# Editing a minibinder against a hemerythrin domain-containing protein

The target was a hemerythrin domain-containing protein from an unclassified Hydrogenophaga.

Target sequence: MDNIYEALRESHETQRTLCRRLVRTKPEDPRAQEIFKELRIELAAHAAAEERYLYAQILFDDMGLDSSRHALHEHHEIDECVEALEEARNKPEAWPALAKKLSHEVHHHLREEERKFFQLSGKILSDRQKVSLASQYRSDLDRMREVVA

Starting binder sequence: DRAALLEIAEFLIAYISRYGMPDFVAKLEELKKKVENSDDDDLDELRAAVRQVLEDFLANLPKREAERFRR

This is the structural model for those sequences.
Amino acid sequence: MDNIYEALRESHETQRTLCRRLVRTKPEDPRAQEIFKELRIELAAHAAAEERYLYAQILFDDMGLDSSRHALHEHHEIDECVEALEEARNKPEAWPALAKKLSHEVHHHLREEERKFFQLSGKILSDRQKVSLASQYRSDLDRMREVVA
Amino acid sequence: DRAALLEIAEFLIAYISRYGMPDFVAKLEELKKKVENSDDDDLDELRAAVRQVLEDFLANLPKREAERFRR
Repeated sequence: MDNIYEALRESHETQRTLCRRLVRTKPEDPRAQEIFKELRIELAAHAAAEERYLYAQILFDDMGLDSSRHALHEHHEIDECVEALEEARNKPEAWPALAKKLSHEVHHHLREEERKFFQLSGKILSDRQKVSLASQYRSDLDRMREVVA
Repeated sequence: DRAALLEIAEFLIAYISRYGMPDFVAKLEELKKKVENSDDDDLDELRAAVRQVLEDFLANLPKREAERFRR
């Protein structure tokens, strides 16, 4: 049966794949811009749906507040890395280091979330909530991909 | 309890302020004052109101996120 953590992990794997492709592609290759666009869309759509259907659901639990605060801070740090790379579109010398930094921040956030946040939220959410939130997250993710594209 | 709800409201005020949506911030400031001054019997209703502001804010984010990512 599908659950919120399986749904989130699917986007996480997409993000990891796009990050690896981004870092491996030279800035002068036109595919670099295509990969970055796909990654930017997925990062933004995932963050929005995750905030609504995971973080907001546990924010009002004492342990959920601290974890959600940390996770939202990491989303902001990733946003800053995305903005820095966007500003480097015409700076091929700066692009590789900034792409690596974005990839590092994404991998760090996803690893920490999968190791700690999922287990903590698993103690807060009921089994029924884990199933229903998966459907809501997937629907919102699809919608947000169109909004941010 | 009251202390936890105040902490949530303060967090949301700080977070939402970053998005330039002053109507949501103003609603949270008002609710924070009500939490400080309310009877304990009213806290469940105030907690639901704070949650509703968060849900309304998140529903309005698509407009702000589109603007953020166009930059």

All structures and binding outcomes described here were computed rather than measured.

## Candidate 1

Judged against the starting design, the first incumbent, I8Y, V50A and R51M conferred greatly diminished predicted binding. Ile8, in the binder's first helix, had rested against the target's Phe60 and Leu65, while Val50 and Arg51, in its third helix, also met that phenylalanine. The candidate could not be placed reliably on the target. Changing several neighbors of one exposed ring at once may have spoiled the fit around it.

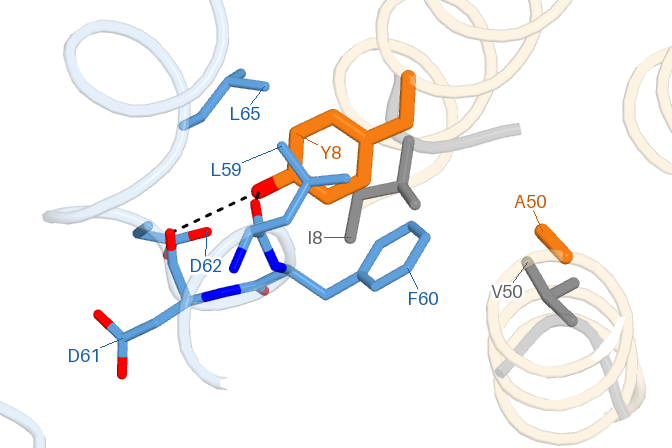
I8Y and V50A near target Leu59, Phe60 and Leu65, with old side chains in gray, new ones in orange and target residues in blue. These views use one predicted model apiece and draw its polar contacts as dashes; the discussion ignores those that don't recur across predictions.

## Candidate 2

Introduced into the binder, L5F, R51F and F69L gave a predicted affinity that was severely compromised. Of the replaced residues, only Arg51 had made steady contact, with the target's Phe60. No dependable complex emerged, so the damage could not be traced to one edit.

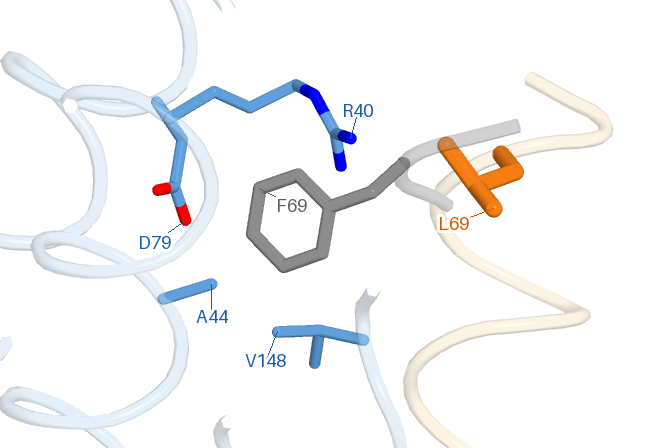
F69L near target Arg40, Ala44, Asp79 and Val148, with the candidate laid onto the incumbent's pose.

## Candidate 3

Summary for F11N and L61V: a predicted setback. The binder's Phe11 had spanned the target's Leu59, Leu65, Arg69 and Leu72, whereas Asn11 reached only the arginine. A small polar amide was probably a poor cover for this leucine-rich surface. Binder position 61 only grazed target Arg52 in either form, and binder Arg47 stopped leaning on target Phe60.

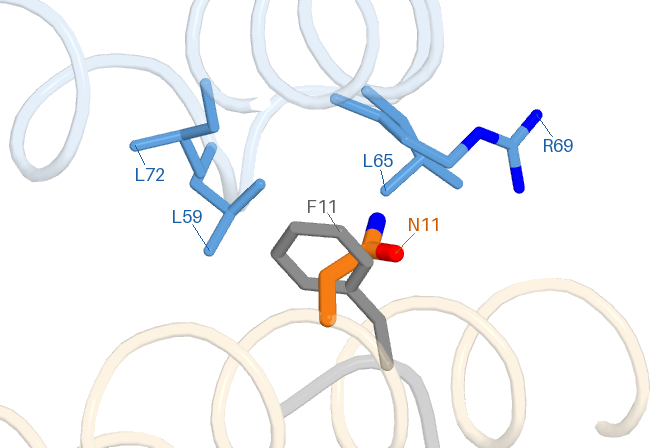
F11N beside target Leu59, Leu65, Arg69 and Leu72.

## Candidate 4

Against the incumbent, F11W, A59V and P62Y conferred essentially no change in predicted binding. The binder's Trp11 gave up target Leu65 but added Tyr55, Ala56 and Ser68, hydrogen-bonding to the serine's backbone. Binder Tyr62 lay against target Arg143, while Val59 made no lasting contact. Elsewhere, binder Arg18 gained a salt bridge to target Asp79, and binder Leu54 left target Ala56. The added contacts brought no net benefit, and the edits were not kept.

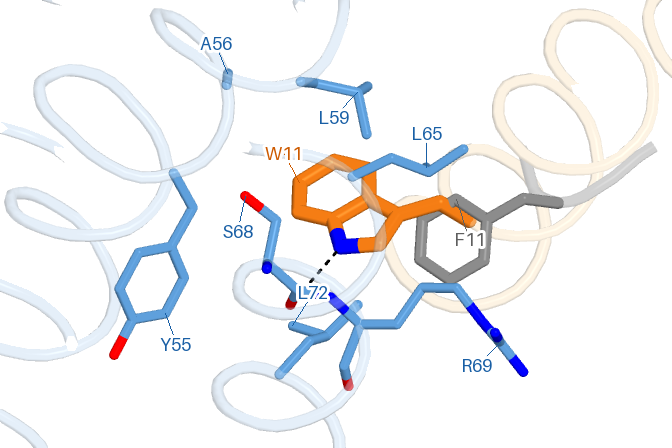
F11W among target Tyr55, Ala56, Leu59, Ser68, Arg69 and Leu72.

## Candidate 5

Together, I8V, R51H and F69R gave a compromised predicted affinity. The binder's Val8 and His51 kept their predecessors' partners, and its new Arg69 hydrogen-bonded to the backbone of target Val147. Binder Pro62 settled against target Arg143, but binder Phe11 lost target Leu65. Looser coverage of the hydrophobic patch may have outweighed the gains.

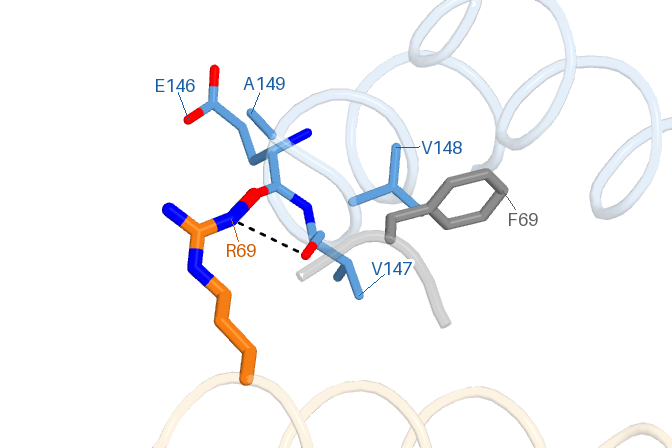
F69R near target Val147 and Val148, with the old binder laid onto the new pose.

## Candidate 6

Summary for Y15H, P62N and F69Q: a large predicted setback, with no trustworthy binding pose. The binder's Tyr15 had covered target Leu72, while its Pro62 and Phe69 had made little contact. A smaller, more polar ring at position 15 was a plausible cause, though it was not tested alone.

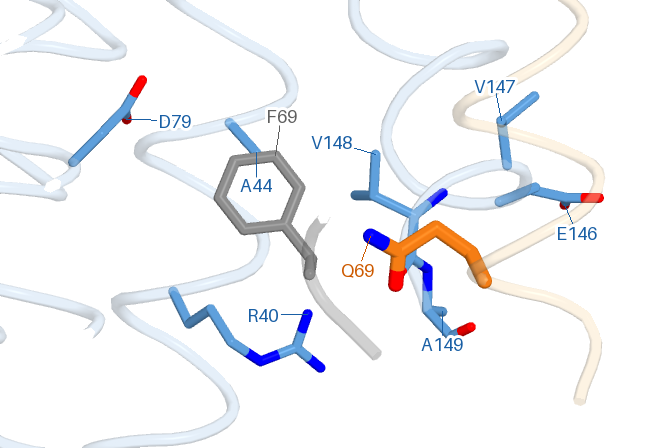
F69Q near target Arg40, Asp79 and Val147, with the candidate laid onto the incumbent's pose.

## Candidate 7

Judged against the incumbent, I8F and L12F conferred sharply diminished predicted binding. The binder's Ile8 and Leu12, a helical turn apart, had fitted against the target's Leu59, Phe60 and Leu65. Both edits preserved hydrophobic character, yet no convincing complex was found. The paired rings may have been too bulky for the space.

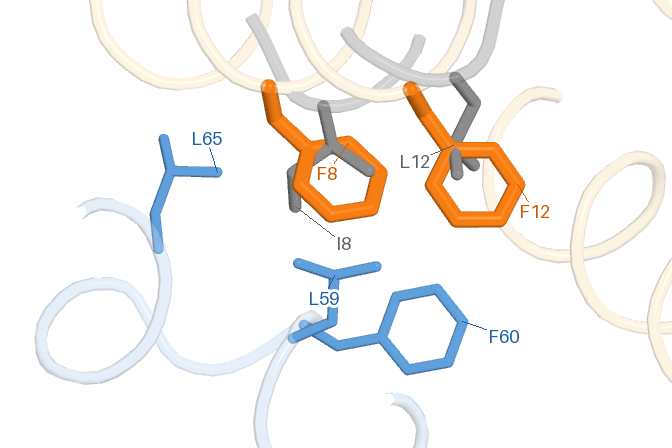
I8F and L12F facing target Leu59, Phe60 and Leu65.

## Candidate 8

Introduced into the binder, L43F and A59E gave an improved predicted affinity. Binder Ala59 had lacked a steady partner, but Glu59 formed salt bridges with the target's Arg52 and Arg143, placing a negative charge beside positive ones. This was the likelier source of the gain, although binder Phe43, which stayed clear of the target, could have acted indirectly.

The binder also moved. Its Tyr19 hydrogen-bonded to target His76 and Asp79, its Leu58 reached target Glu51, and its Phe11 drew away from target Leu59 and Leu65. This candidate became the incumbent.

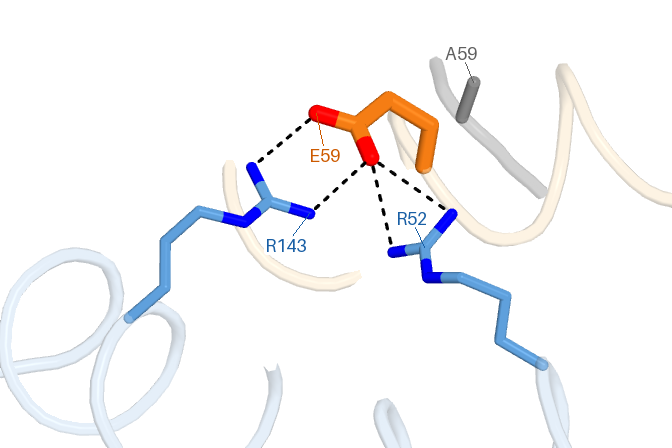
A59E with target Arg52 and Arg143.

## Candidate 9

Summary for I8L, F11Q and L58K: a major predicted setback that left the pose uncertain. The binder's Ile8 had met target Leu59 and Phe60, its Phe11 target Arg69 and Leu72, and its Leu58 target Glu51 and Arg52. Making positions 11 and 58 polar probably sacrificed useful nonpolar contact, and the lysine may also have been repelled by that Arg52.

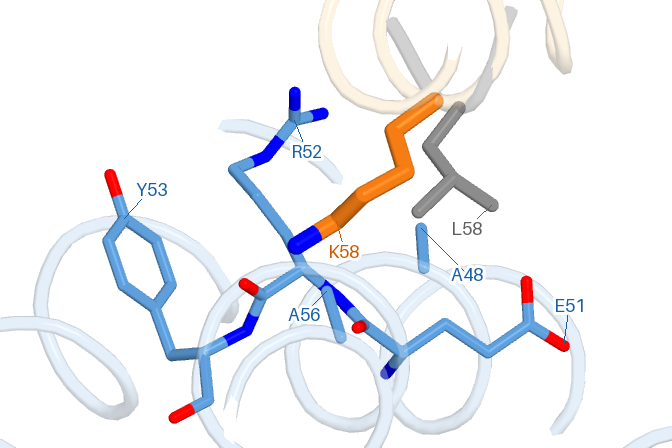
L58K near target Glu51, Arg52 and Ala56, with the candidate laid onto the incumbent's pose.

## Candidate 10

Relative to the incumbent, A4F, V50S and R51F conferred much diminished predicted binding. Binder Ala4 had only brushed target Asp62, whereas Phe4 spread over target Phe60, Asp61, Asp62 and Leu65. The binder's Ser50 and Phe51 both still met target Phe60, but the hydrogen bond from binder Arg51 to target Gln57 was gone. As the binder repositioned, its Tyr19 lost its hydrogen bonds and its Pro62 left target Ala48. These losses may have outweighed the new ring's contacts.

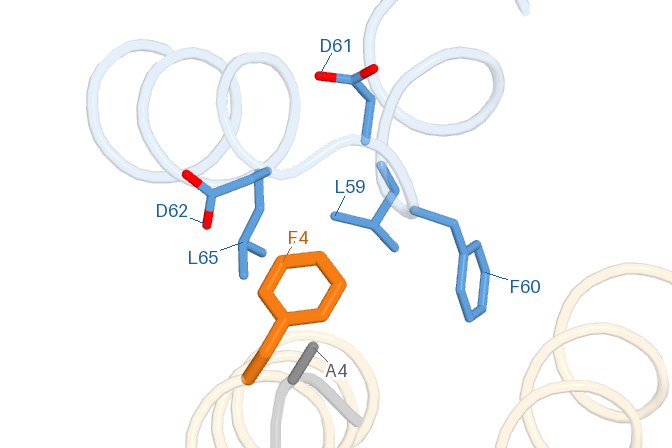
A4F beside target Phe60, Asp61, Asp62 and Leu65.

## Candidate 11

In combination, L12Q, V50E and E59D gave a badly compromised predicted affinity, and the binder had no reliable placement. Aspartate kept the charge at binder position 59 but may have been too short to bridge target Arg52 and Arg143. The other edits put an amide near target Leu59 and a charge against target Phe60, so either could also have been responsible.

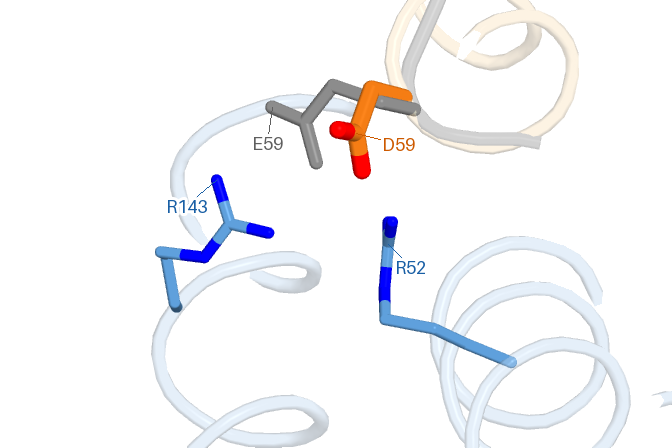
E59D near target Arg52 and Arg143, with the candidate laid onto the incumbent's pose.

## Candidate 12

Summary for Y15R, R47H and L54R: a severe predicted setback, without a credible pose. The binder's Tyr15 and Leu54 had covered target Leu72 and Ala56, nonpolar partners that offer little to arginine's charge. Binder Arg47 had hydrogen-bonded to the backbone of target Phe60, perhaps beyond histidine's reach.

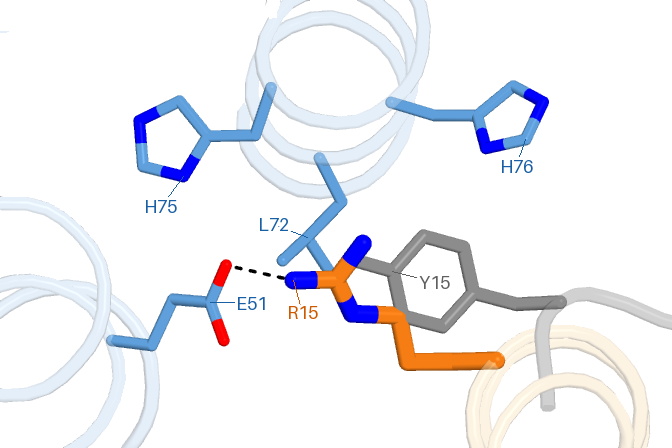
Y15R near target Glu51, Leu72, His75 and His76.

## Candidate 13

Judged against the incumbent, V50S, L61K and F69R conferred improved predicted binding, and all were carried forward. Binder Leu61 had been idle, but Lys61 formed a salt bridge with target Glu51, a plausible source of the gain. Binder Ser50 stayed against target Phe60, and binder Arg69 lay along target Arg40 despite their like charges.

Elsewhere, the binder's Phe11, Leu12 and Glu55 engaged target Leu59, Phe60 and Gln57, respectively, while its Tyr19 lost its hydrogen bonds and its Ala66 left target Val148. V50S and F69R had each appeared in a poorer candidate, a reminder that a group's outcome need not apply to each member.

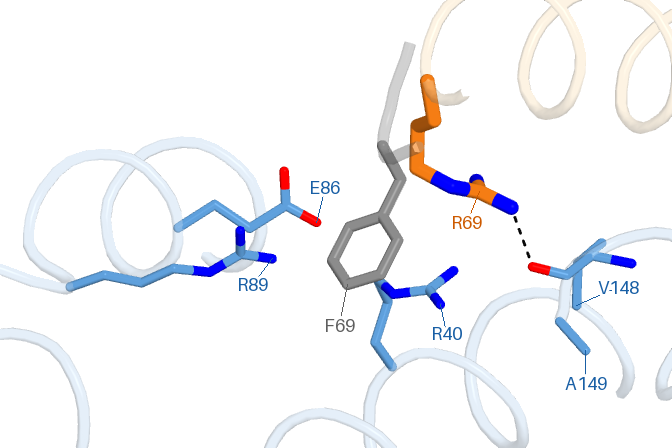
F69R near target Arg40, Glu86 and Arg89.

## Candidate 14

Introduced into the binder, A4F, F11Y and R51K gave an improved predicted affinity, making this candidate the incumbent. Binder Phe4 again covered target Phe60, Asp61, Asp62 and Leu65, and binder Tyr11 retained target Leu59, Arg69 and Leu72. Binder Lys51 stayed against target Phe60 and added a hydrogen bond to target Gln57, although binder Leu12 eased away from that phenylalanine. Unlike candidate 10, this design combined the ring at position 4 with a hydrogen-bond donor at 51, which may help explain the difference.

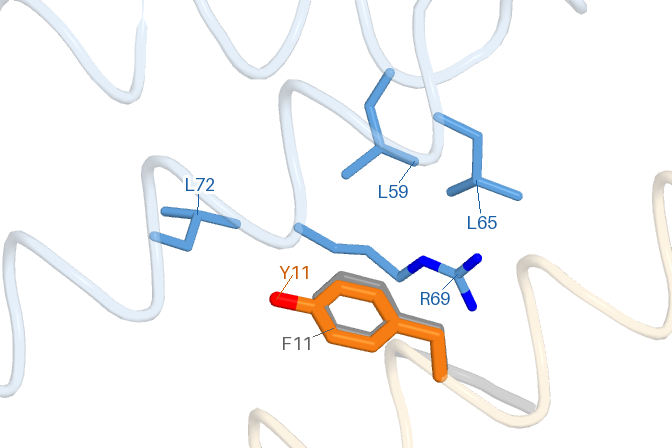
F11Y with target Leu59, Leu65, Arg69 and Leu72.

## Candidate 15

Summary for R18G, Y19L and K51F: a predicted setback. Glycine removed the hydrogen bond from binder Arg18 to target His76, while binder position 19 remained marginal. Binder Phe51 touched target Ala56 and Phe60 but could not hydrogen-bond to target Gln57. Binder Glu55 also lost its bond to that glutamine, and binder Arg70 its bond to the backbone of target Val147. The thinner polar network probably contributed to the decline.

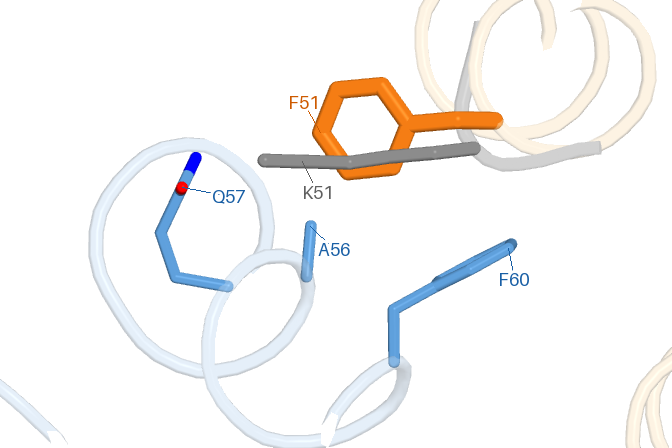
K51F beside target Ala56, Gln57 and Phe60.

## Candidate 16

Compared with the incumbent, E7R and I8A conferred no appreciable change in predicted binding. Binder Glu7 had paired with target Arg69 while sitting near the like-charged target Asp66, and Arg7 simply reversed the attraction and repulsion. Binder Ala8 lost target Leu59, but binder Leu12 closed in on target Leu59 and Phe60, perhaps compensating. The incumbent was retained.

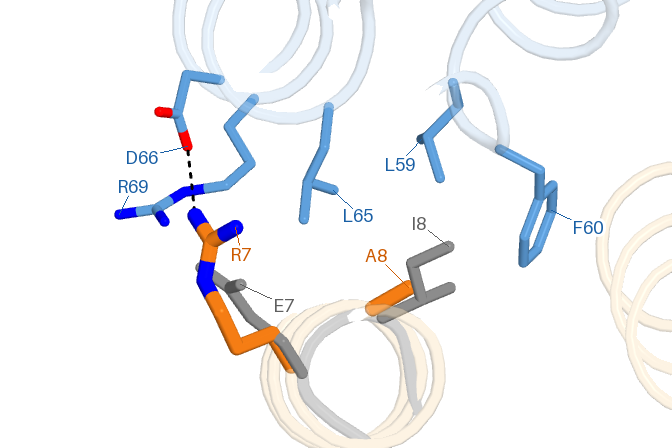
E7R and I8A facing target Leu59, Phe60, Leu65, Asp66 and Arg69.

## Candidate 17

Added to the incumbent, E7R, I8A and K51F gave a compromised predicted affinity. Because the first two edits had been neutral together, this comparison singled out K51F. The binder's Phe51 again gained target Ala56 at the expense of target Gln57, and binder Leu54 lost target Phe60. The lysine's hydrogen bond and flexible chain apparently suited this site better than a rigid ring.

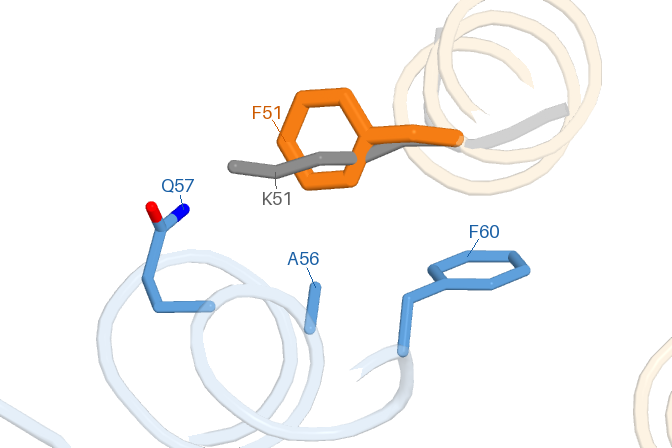
K51F with target Ala56, Gln57 and Phe60.

## Candidate 18

Summary for Y11W, L12K and K51R: a large predicted setback, with no dependable complex. Binder position 11 had tolerated tryptophan in candidate 4, and earlier incumbents had carried Arg51. Suspicion therefore fell on binder Lys12, which put a charge near target Leu59 and Phe60, although it was not tested alone.

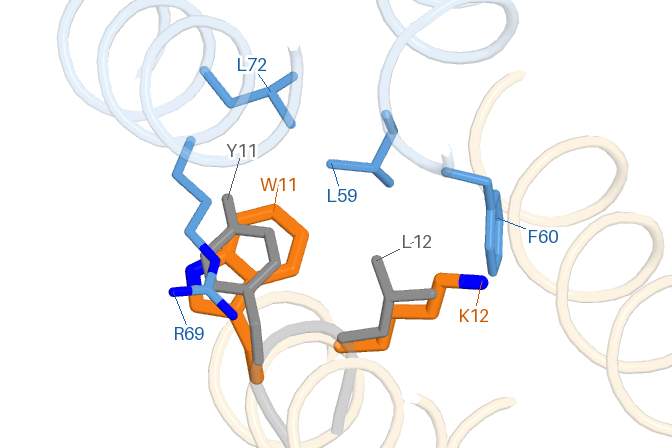
Y11W and L12K near target Leu59, Phe60, Arg69 and Leu72.

## Candidate 19

Judged against the incumbent, F4Y, L58M and R69L conferred diminished predicted binding. Binder Tyr4 hydrogen-bonded to the backbone of target Asp61, Asp62 and Leu65 but no longer touched target Phe60. Binder Met58 added target Ala56. Binder Leu69 lost steady contact, giving up the arginine's salt bridge to target Glu86 along with its repulsion from target Arg40 and Arg89. Binder Glu65 exchanged a like-charged neighbor, target Asp79, for another, Glu83. The lost ring contact and salt bridge may have counted for more than the gains.

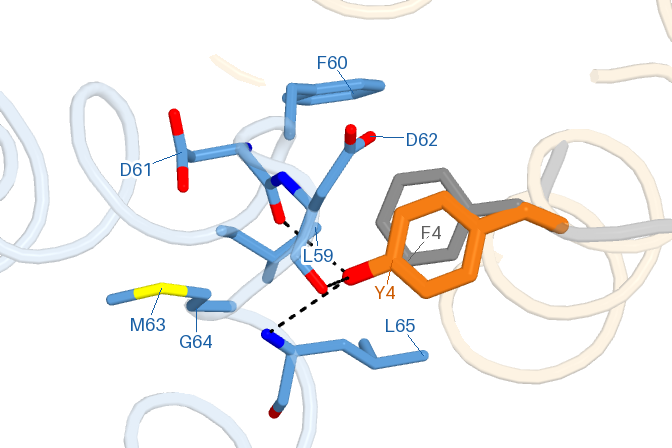
F4Y beside the target segment from Leu59 to Leu65.

## What the target wants from a binder

The best design was candidate 14, which carried A4F, F11Y, L43F, V50S, R51K, A59E, L61K and F69R. Its interface was modelled with confidence, and its predicted binding was far better than that of the starting design.

Final binder sequence: DRAFLLEIAEYLIAYISRYGMPDFVAKLEELKKKVENSDDDDFDELRAASKQVLEDFLENKPKREAERRRR

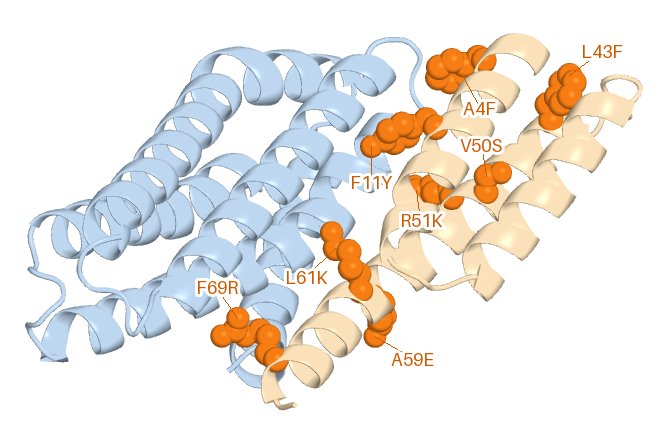
The whole final complex, with the target in pale blue, the binder in pale orange and the side chains that differ from the start as orange spheres.

The predictions favored close coverage of the target's Leu59, Phe60, Leu65 and Leu72. On the binder's first helix, this meant phenylalanine at 4, aromatic rings at 11 and 15, and modest aliphatic residues at 8 and 12. On the third helix, Arg47, Ser50, Lys51 and Leu54 surrounded target Phe60, with Leu58 continuing along target Glu51 and Arg52.

Beyond that patch, the predictions favored long polar side chains with matching partners: binder Glu59 for target Arg52 and Arg143, binder Lys61 for target Glu51, and binder Lys51 for target Gln57. Binder Arg18 and Arg69 added links to target His76 and Glu86, though their individual value was less certain.

The clearest thing to avoid was phenylalanine at binder position 51. Candidates also fared worse with rings at 8, amides at 11, any tested replacement at 12 or 15, or positive charges at 54 or 58, although those edits always came with others. Overall, the predictions favored a snug nonpolar fit bordered by complementary charges over simply adding bulk or contacts.